User: How does a binder cover a greasy patch while also accommodating the charges around its rim? That is the problem posed by this site on a response regulator transcription factor from Bacillaceae, possibly a single domain of the protein. The starting design is an 81-residue minibinder.

Target: MNEGKRILIVEDDQEIGRLLSVILTKSGMVSVLAYSGTEGLLQLQNNTYDLIILDLMLPGVSGEELINHVRKESYIPIIVISAKIDIEDKVQVLKMGADDYITKPFNQEEVVG

Starting binder: DESEKSARDQLVDILVRYLQRFLKRNLSVKALIKFLKFMIRVLLGFREAGLKGFDDEAIRAVEKAFEEAKEEIKEEEEEEQ

Structure prediction before any mutation:
């Protein structure tokens, strides 16, 4: 318990991911930011982590595939961030082995086709 | 003015200070997760509201949420003993 936590952030949204990384690093933890699921998977293969924060909607390897990969080898805590707030999406994420789920807020008027 | 651009920097500094305090107390992983959830919710809310939403009321909301997270962390630490 004398060393800082090592956190993997897999998020293609540069604003949120960078803010999280800055906060964690300034606090004395080690943060690694991956901008795609493929990069996230590579980072998992190259190092160990105490916690993973990931978005489900990732280019390349999906967030669901990342969760499945991690759960084959470990019970490292996973926090999922998603723009969707449906109960079915939350249940699916938890069934895949995520430890928690955070809904991204979005503009009520913004329905993108 | 330098301060308008610094609203995001001010939020980051506040969250860093609170996280540093948690880390000094040798927090459990569960407590860290709860603090990170709180931080992520604050950051997402700040982005949605823009700079106009970061005022004294937003600061008090952050401080209130921190005190609530501190109480939950205290309960979990007692259970893990």
């Amino acid at each position: 318990m004398n060393e800082g936590k090592r956190i993997l952030i897999v998020e293609d949204d540069q604003e949120i991911g960078r803010l999280l990384s800055v906060i964690l690093t300034k606090s004395g933890m080690v943060s690694v930011l991956a901008y795609s699921g493929t990069e996230g998977l590579l980072q998992l293969q190259n190092n160990t982590y105490d916690l993973i924060i990931l978005d489900l909607m990732l280019p390349g390897v999906s967030g669901e595939e990342l969760i499945n990969h991690v759960r084959k080898e470990s019970y490292i805590p996973i926090i999922v961030i998603s723009a969707k707030i449906d109960i079915e999406d939350k249940v699916q994420v938890l069934k895949m082995g995520a430890d928690d789920y955070i809904t991204k807020p979005f503009n009520q008027e913004e329905v993108v086709g | 003015d330098e301060s308008e651009k610094s609203a995001r920097d001010q939020l980051v500094d506040i969250l860093v200070r609170y996280l540093q305090r948690f880390l000094k107390r040798n927090l459990s992983v569960k407590a860290l997760i709860k603090f990170l959830k709180f931080m992520i919710r604050v950051l997402l809310g700040f982005r949605e509201a823009g700079l106009k939403g970061f005022d004294d009321e937003a600061i008090r909301a952050v401080e209130k949420a921190f005190e609530e997270a501190k109480e939950e962390i205290k309960e979990e630490e007692e259970e893990e003993q």

Reply: In general, it buries nonpolar side chains against the patch and leaves polar ones near water or a partner. Here binder helix 1 lies along target Ile23, Ser27 and Met29, while helix 2 covers the target's strand residues Leu51, Ile53, Ile79 and Ile81. At the rim, binder Arg8 and Arg47 form salt bridges with target Glu15 and Asp13, respectively. All structures and binding outcomes here are computed rather than measured.

User: With that design as the baseline, what does R8Y+L19A+Q20L+R47W do?

Reply: The predicted effect is negative. The swaps remove both of those arginines, shorten binder Leu19 beside target Met29, and give up the hydrogen bond from binder Gln20 to the backbone of target Lys26. Any of these could matter, but the variant cannot be placed reliably, so its new contacts are unknown.

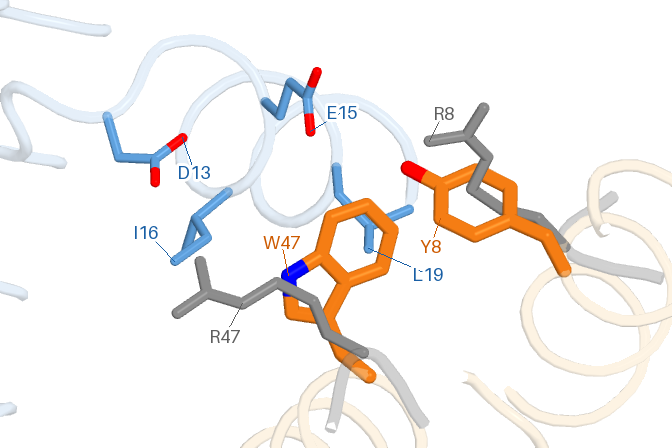
R47W and R8Y near target Asp13, Glu15, Ile16 and Leu19, with old side chains gray, new ones orange and target residues blue. Only one of the repeated predictions is pictured each time, with dashes for its possible hydrogen bonds; the text goes by what most predictions agree on, which may be fewer bonds.

User: What about L32Q+K37L+L44F?

Reply: That gives a large predicted loss, with no dependable binding geometry. In the baseline, binder Leu32 rests against target Lys5 and Met29, binder Lys37 against target Ile79 and Asp100, and binder Leu44 just reaches target Ile16. Making position 32 polar and removing a positive charge beside an aspartate are both plausible costs.

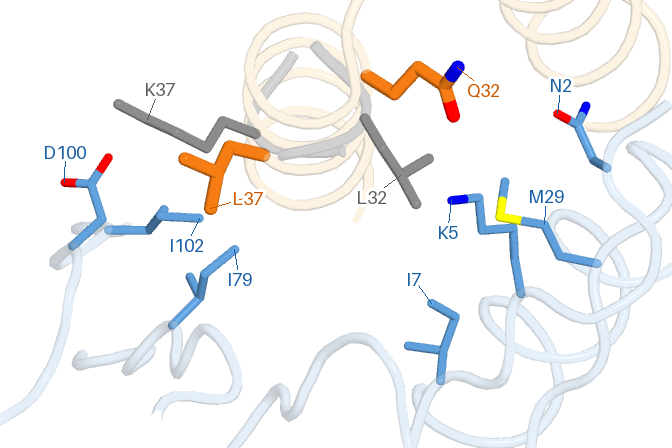
K37L and L32Q with target residues including Lys5, Met29, Ile79 and Asp100.

User: How does L15I+L19Y+V29D+L43Y fare?

Reply: It is expected to be a much weaker binder, and its placement is uncertain. Binder Leu19 originally meets target Ser27 and Met29, and binder Leu43 meets target Leu20 and Ile23. Tyrosines may be too bulky there, while binder Asp29 introduces a charge near target Pro77.

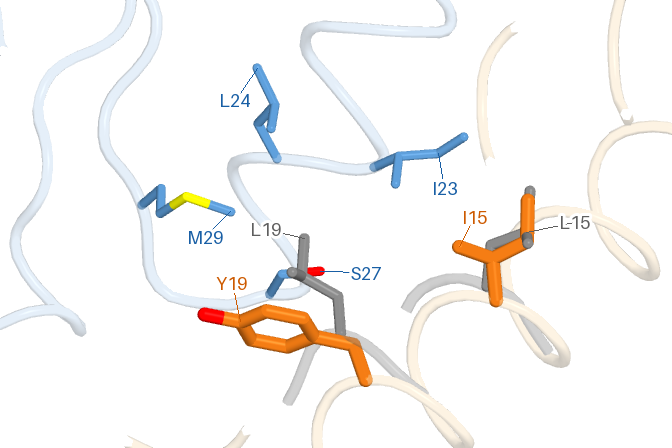
L19Y and L15I beside target Ile23, Leu24, Ser27 and Met29.

User: And L15I+I33T+R47L+F54Y?

Reply: The predicted effect is about neutral, so the baseline stays. Binder Ile15 still touches target Ile23, and binder Thr33, branched like isoleucine, keeps target Leu51, Pro77 and Ile79. Binder position 47 trades its salt bridge for nonpolar contact with target Leu19, suggesting that the bridge is replaceable. Position 54 stays off the interface.

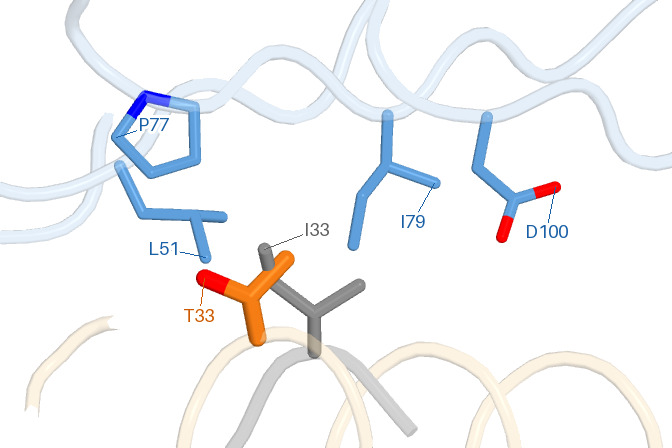
I33T among target Leu51, Pro77, Ile79 and Asp100.

User: What happens with L19F+Q20Y+N26S+I40A?

Reply: It is computed to be strongly unfavorable, and no trustworthy complex emerges. Binder Ile40 normally covers target Ile53 and Ile81, so alanine would probably leave a hollow over the strands. The new rings on binder helix 1 might also crowd target Ser27.

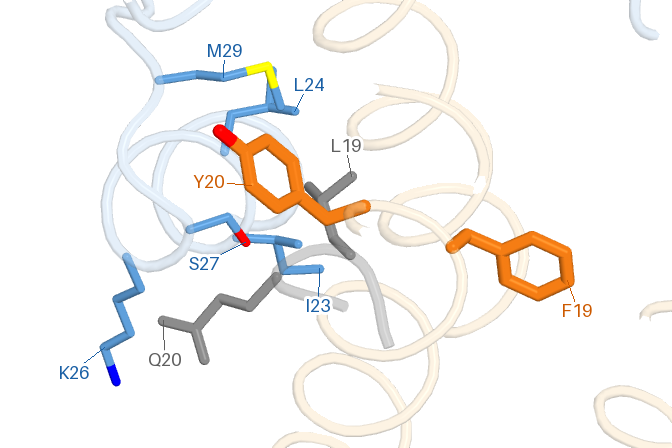
L19F and Q20Y, with the variant overlaid on the baseline's pose, near target Ile23, Lys26, Ser27 and Met29.

User: What is predicted for L23G+M39N+R47Q?

Reply: A large loss is predicted, without a reliable structure to explain it. Binder Leu23 had touched target Ser27 and Met29, and binder Met39 had touched target Ile23. Glycine and asparagine offer less nonpolar surface and tend to destabilize helices, which may contribute. Binder Gln47 also lacks the charge to pair with target Asp13.

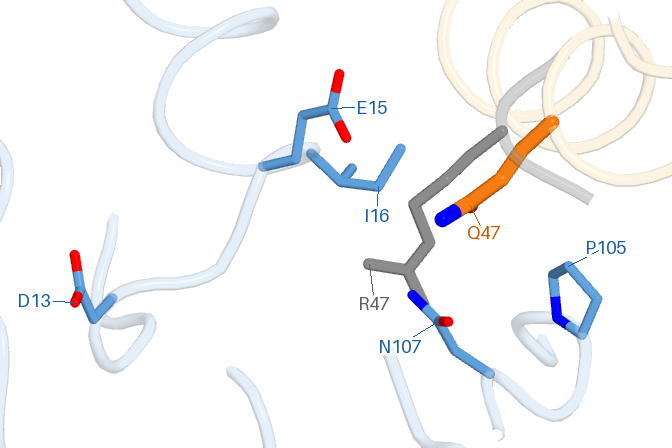
R47Q with target Asp13, Glu15, Ile16, Pro105 and Asn107.

User: How about R8E+L32F+R47L?

Reply: This is a predicted gain, and the variant becomes the baseline. Binder Phe32 keeps target Met29 and reaches target Leu51. Binder Leu47 gives up the bridge to target Asp13 but lies against target Ile16 and Leu19. Binder Glu8 pairs with target Arg18, although it sits near the like charge of its position's former partner, target Glu15. Broader nonpolar coverage is a reasonable explanation, but no single swap can take the credit.

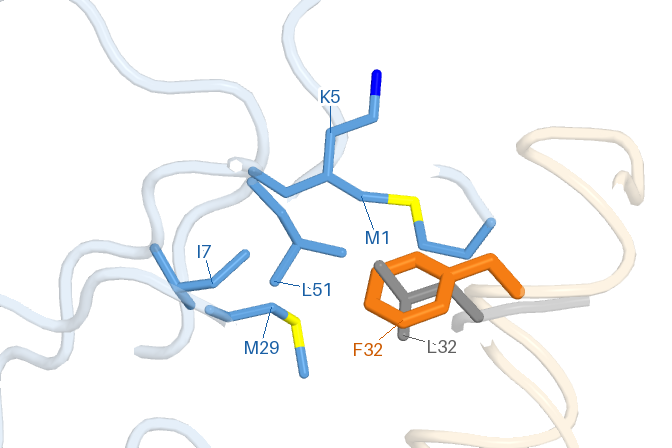
L32F beside target Met1, Lys5, Ile7, Met29 and Leu51.

User: From there, what does V16Q+R25V+L27I+E48M do?

Reply: It is computed to be unfavorable. Binder Gln16 gains hydrogen bonds to target Lys26 and Ser27, and binder Met48 adds contact with target Lys104. However, binder Gln20 loses its bond to the target Lys26 backbone, and binder Phe32 leaves target Leu51. The new contacts seem to come at the expense of existing ones.

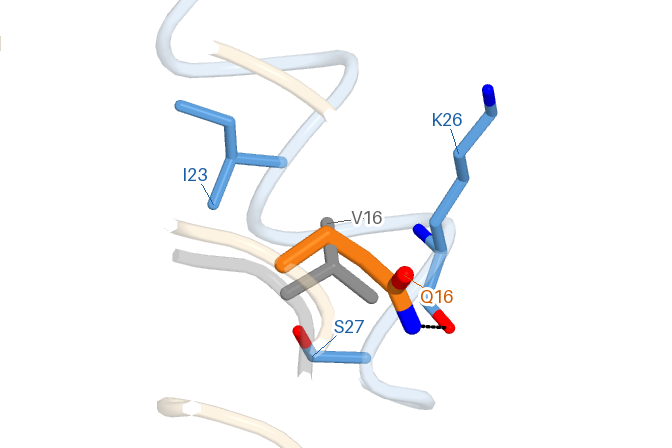
V16Q next to target Ile23, Lys26 and Ser27.

User: And E8W+F22Y+I40M?

Reply: The predicted effect is strongly negative, and the bound arrangement is unresolved. Binder Trp8 cannot keep the salt bridge to target Arg18, and flexible methionine may fit target Ile53 and Ile102 less well than binder Ile40 does. Binder Phe22 has no stable target contact to lose.

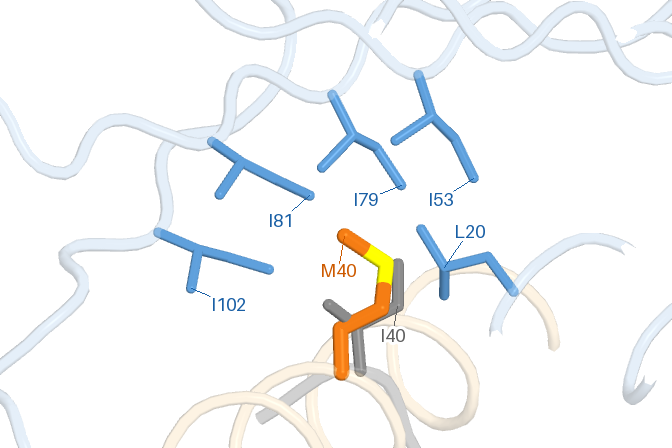
I40M among target Leu20, Ile53, Ile79, Ile81 and Ile102.

User: Where does V12T+R41Q+E48Y land?

Reply: Predicted binding is essentially unchanged, and the swaps are not kept. Binder Thr12 only grazes target Ile23 and binder Gln41 only grazes target Ile102, where their predecessors made fuller contact. Binder Tyr48 sits against target Pro105 as glutamate did. These positions appear to allow some variation, though opposing effects could cancel.

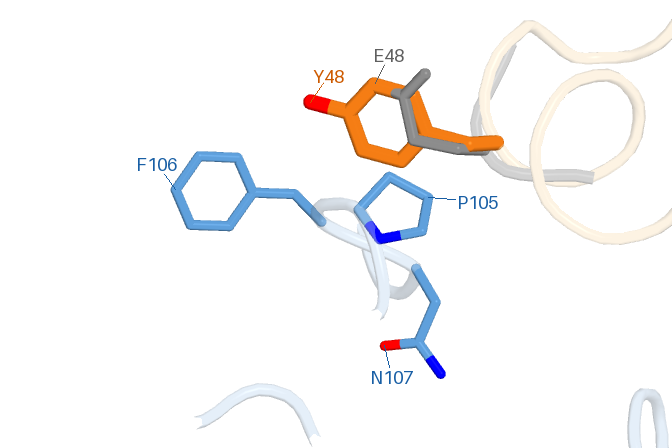
E48Y near target Pro105, Phe106 and Asn107.

User: What comes of L19I+L23F+L27V+L44I?

Reply: This variant is expected to be a weaker binder. Binder Ile19 loses target Met29, binder Ile44 turns from target Ile16 toward Lys104, and binder Phe23 meets target Asn2. Binder Phe32 and Leu36 both lose target Leu51. Every swap remains nonpolar, so shape evidently counts too.

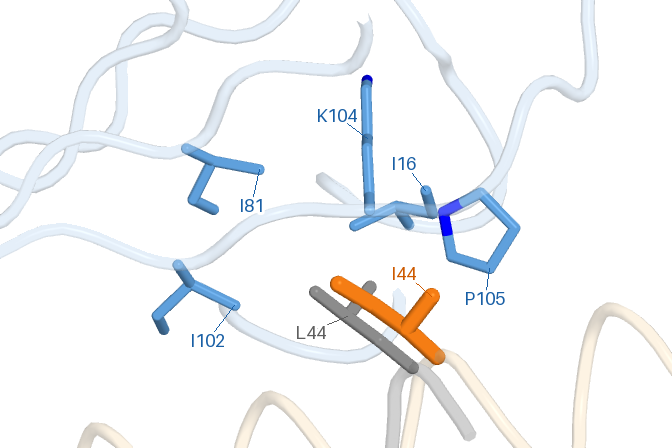
L44I with target Ile16, Ile81, Ile102, Lys104 and Pro105.

User: What about Q20W+F32Y+I33W+E48F?

Reply: There is a large predicted loss, and the variant has no convincing placement. Tryptophan may overfill the space binder Ile33 occupies against target Pro77 and Ile79, and binder Tyr32 could push a hydroxyl toward target Met29 and Leu51. The hydrogen-bonding amide of binder Gln20 is also gone.

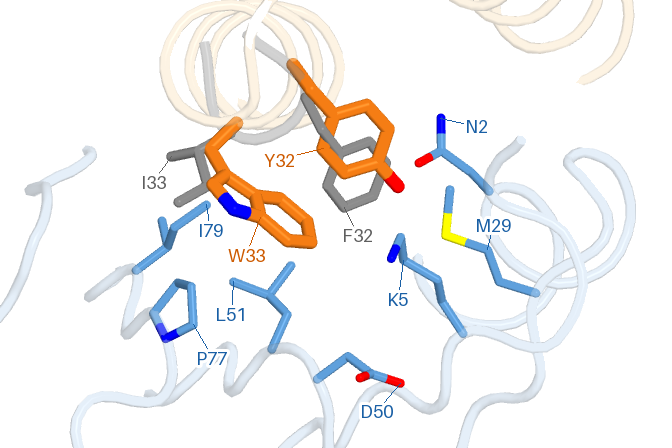
I33W and F32Y with target residues including Met29, Leu51, Pro77 and Ile79.

User: How does K37S+L43V+K52E+K70L compare?

Reply: It is expected to be a much stronger binder and becomes the baseline. Binder Ser37 hydrogen-bonds to target Asp100, and the salt bridge to that aspartate passes from binder Lys37 to Arg41. Binder Val43 keeps target Leu19 and Leu20 while releasing Ile23, and binder Glu8 no longer sits close to target Glu15. The smaller side chains may let helix 2 settle better. Binder Glu52 and Leu70 make no lasting target contact, but indirect contributions cannot be excluded.

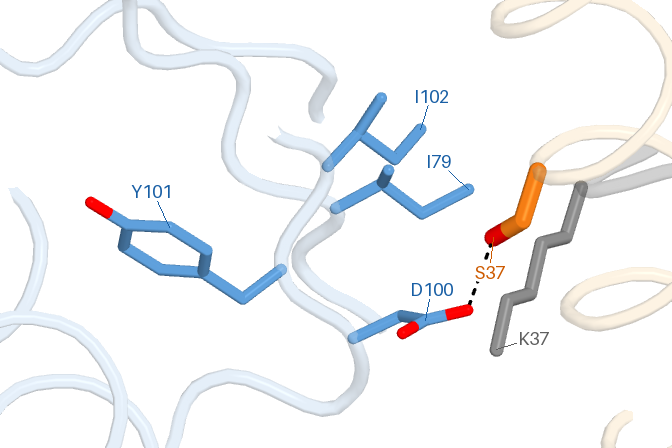
K37S beside target Ile79, Asp100, Tyr101 and Ile102.

User: What does V12L+S37M+I40W+F46Y do to that baseline?

Reply: It is computed to be highly unfavorable. Binder Trp40 abandons target Ile53, Ile79, Ile81 and Ile102 for the helix residues Ile16 and Leu20, and binder Met37 loses the hydrogen bond to target Asp100. Binder Leu12 still meets target Ile23, but the whole binder shifts, perhaps because tryptophan cannot fit where isoleucine sat.

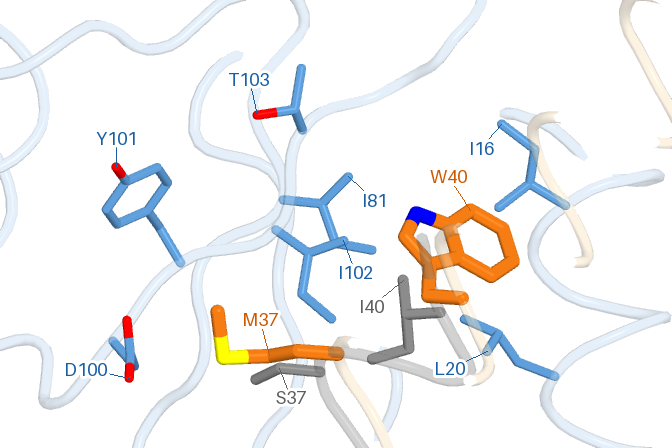
I40W and S37M with target residues including Ile16, Leu20, Ile81, Asp100 and Tyr101.

User: And V12I+L23P+I33T+E48A?

Reply: The predicted effect is negative. Binder Ile12 adds target Leu19 and Val22, binder Thr33 loses target Asp99, and binder Ala48 retains target Pro105. Binder Pro23 gives up leucine's faint contacts and, lacking a backbone NH, may distort helix 1. Since I33T also appears in a neutral variant, it is a less obvious cause.

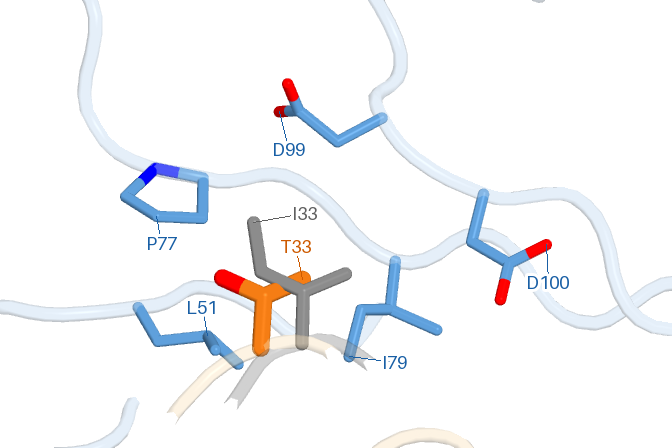
I33T near target Leu51, Pro77, Ile79, Asp99 and Asp100.

User: What is the outcome for N26P+M39A+A58T+A65G?

Reply: It comes out as a predicted loss. Binder Ala39 no longer reaches target Ile23 as methionine did, and binder Leu19 loses target Met29. Binder Pro26 still brushes target Asn2. The helix 3 swaps lie away from the target, but replacing alanines there might destabilize the fold.

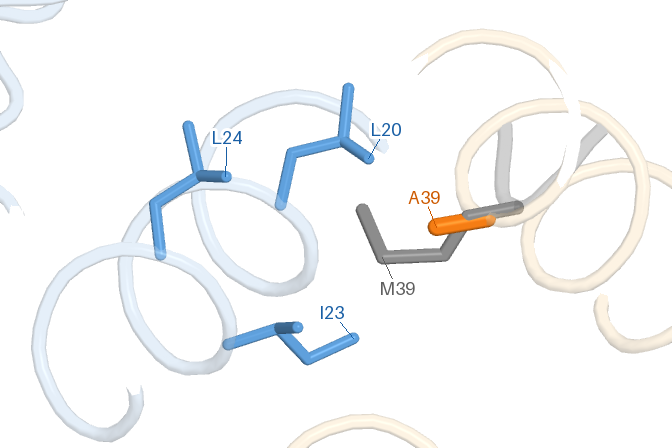
M39A facing target Leu20, Ile23 and Leu24.

User: How does V12I+M39F+I59E fare?

Reply: It is computed to be unfavorable. Beyond target Ile23, binder Ile12 now touches target Leu19 and Val22, and binder Phe39 touches target Leu20 and Leu24, although binder Leu19 loses target Met29. The contacts alone do not explain the result. Binder Glu59, away from the interface, could disturb the binder's own packing.

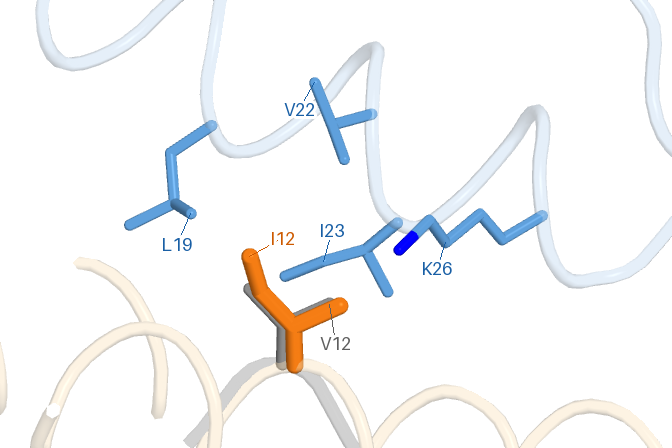
V12I alongside target Leu19, Val22, Ile23 and Lys26.

User: Which design is best overall?

Reply: The one carrying R8E+L32F+R47L and K37S+L43V+K52E+K70L. It is expected to be a much stronger binder than the start, and its interface is predicted with confidence.

Final binder: DESEKSAEDQLVDILVRYLQRFLKRNLSVKAFIKFLSFMIRVVLGFLEAGLEGFDDEAIRAVEKAFEEALEEIKEEEEEEQ

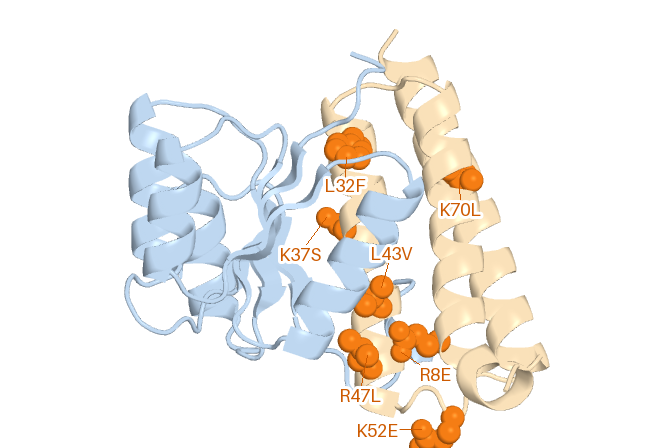
The final complex, with the target pale blue, the binder pale orange and side chains that differ from the start as orange spheres.

User: So what does this target want from a binder?

Reply: The predictions favor a closely fitted nonpolar center. On binder helix 2, Ile40 covers the target's strand isoleucines, with binder Phe32, Ile33 and Leu36 extending over target Met29, Leu51 and Pro77. Binder Met39, Val43, Leu44 and Leu47 line the target helix from Ile16 to Ile23. On binder helix 1, aliphatic Val12, Leu15 and Val16 gather around target Ile23, while binder Leu19 and Gln20 meet target Ser27.

At the rim, they favor matched polar groups: binder Glu8 opposite target Arg18, and small Ser37 together with Arg41 opposite target Asp100.

They disfavor every variant that replaces binder Leu19, Gln20, Leu23, Met39 or Ile40, although those swaps always come with others. The predictions therefore argue against hollowing out the center, crowding it with tryptophan or tyrosine, or putting glycine or proline into the helices. They favor side chains that fit the available space over ones that simply touch more of the target.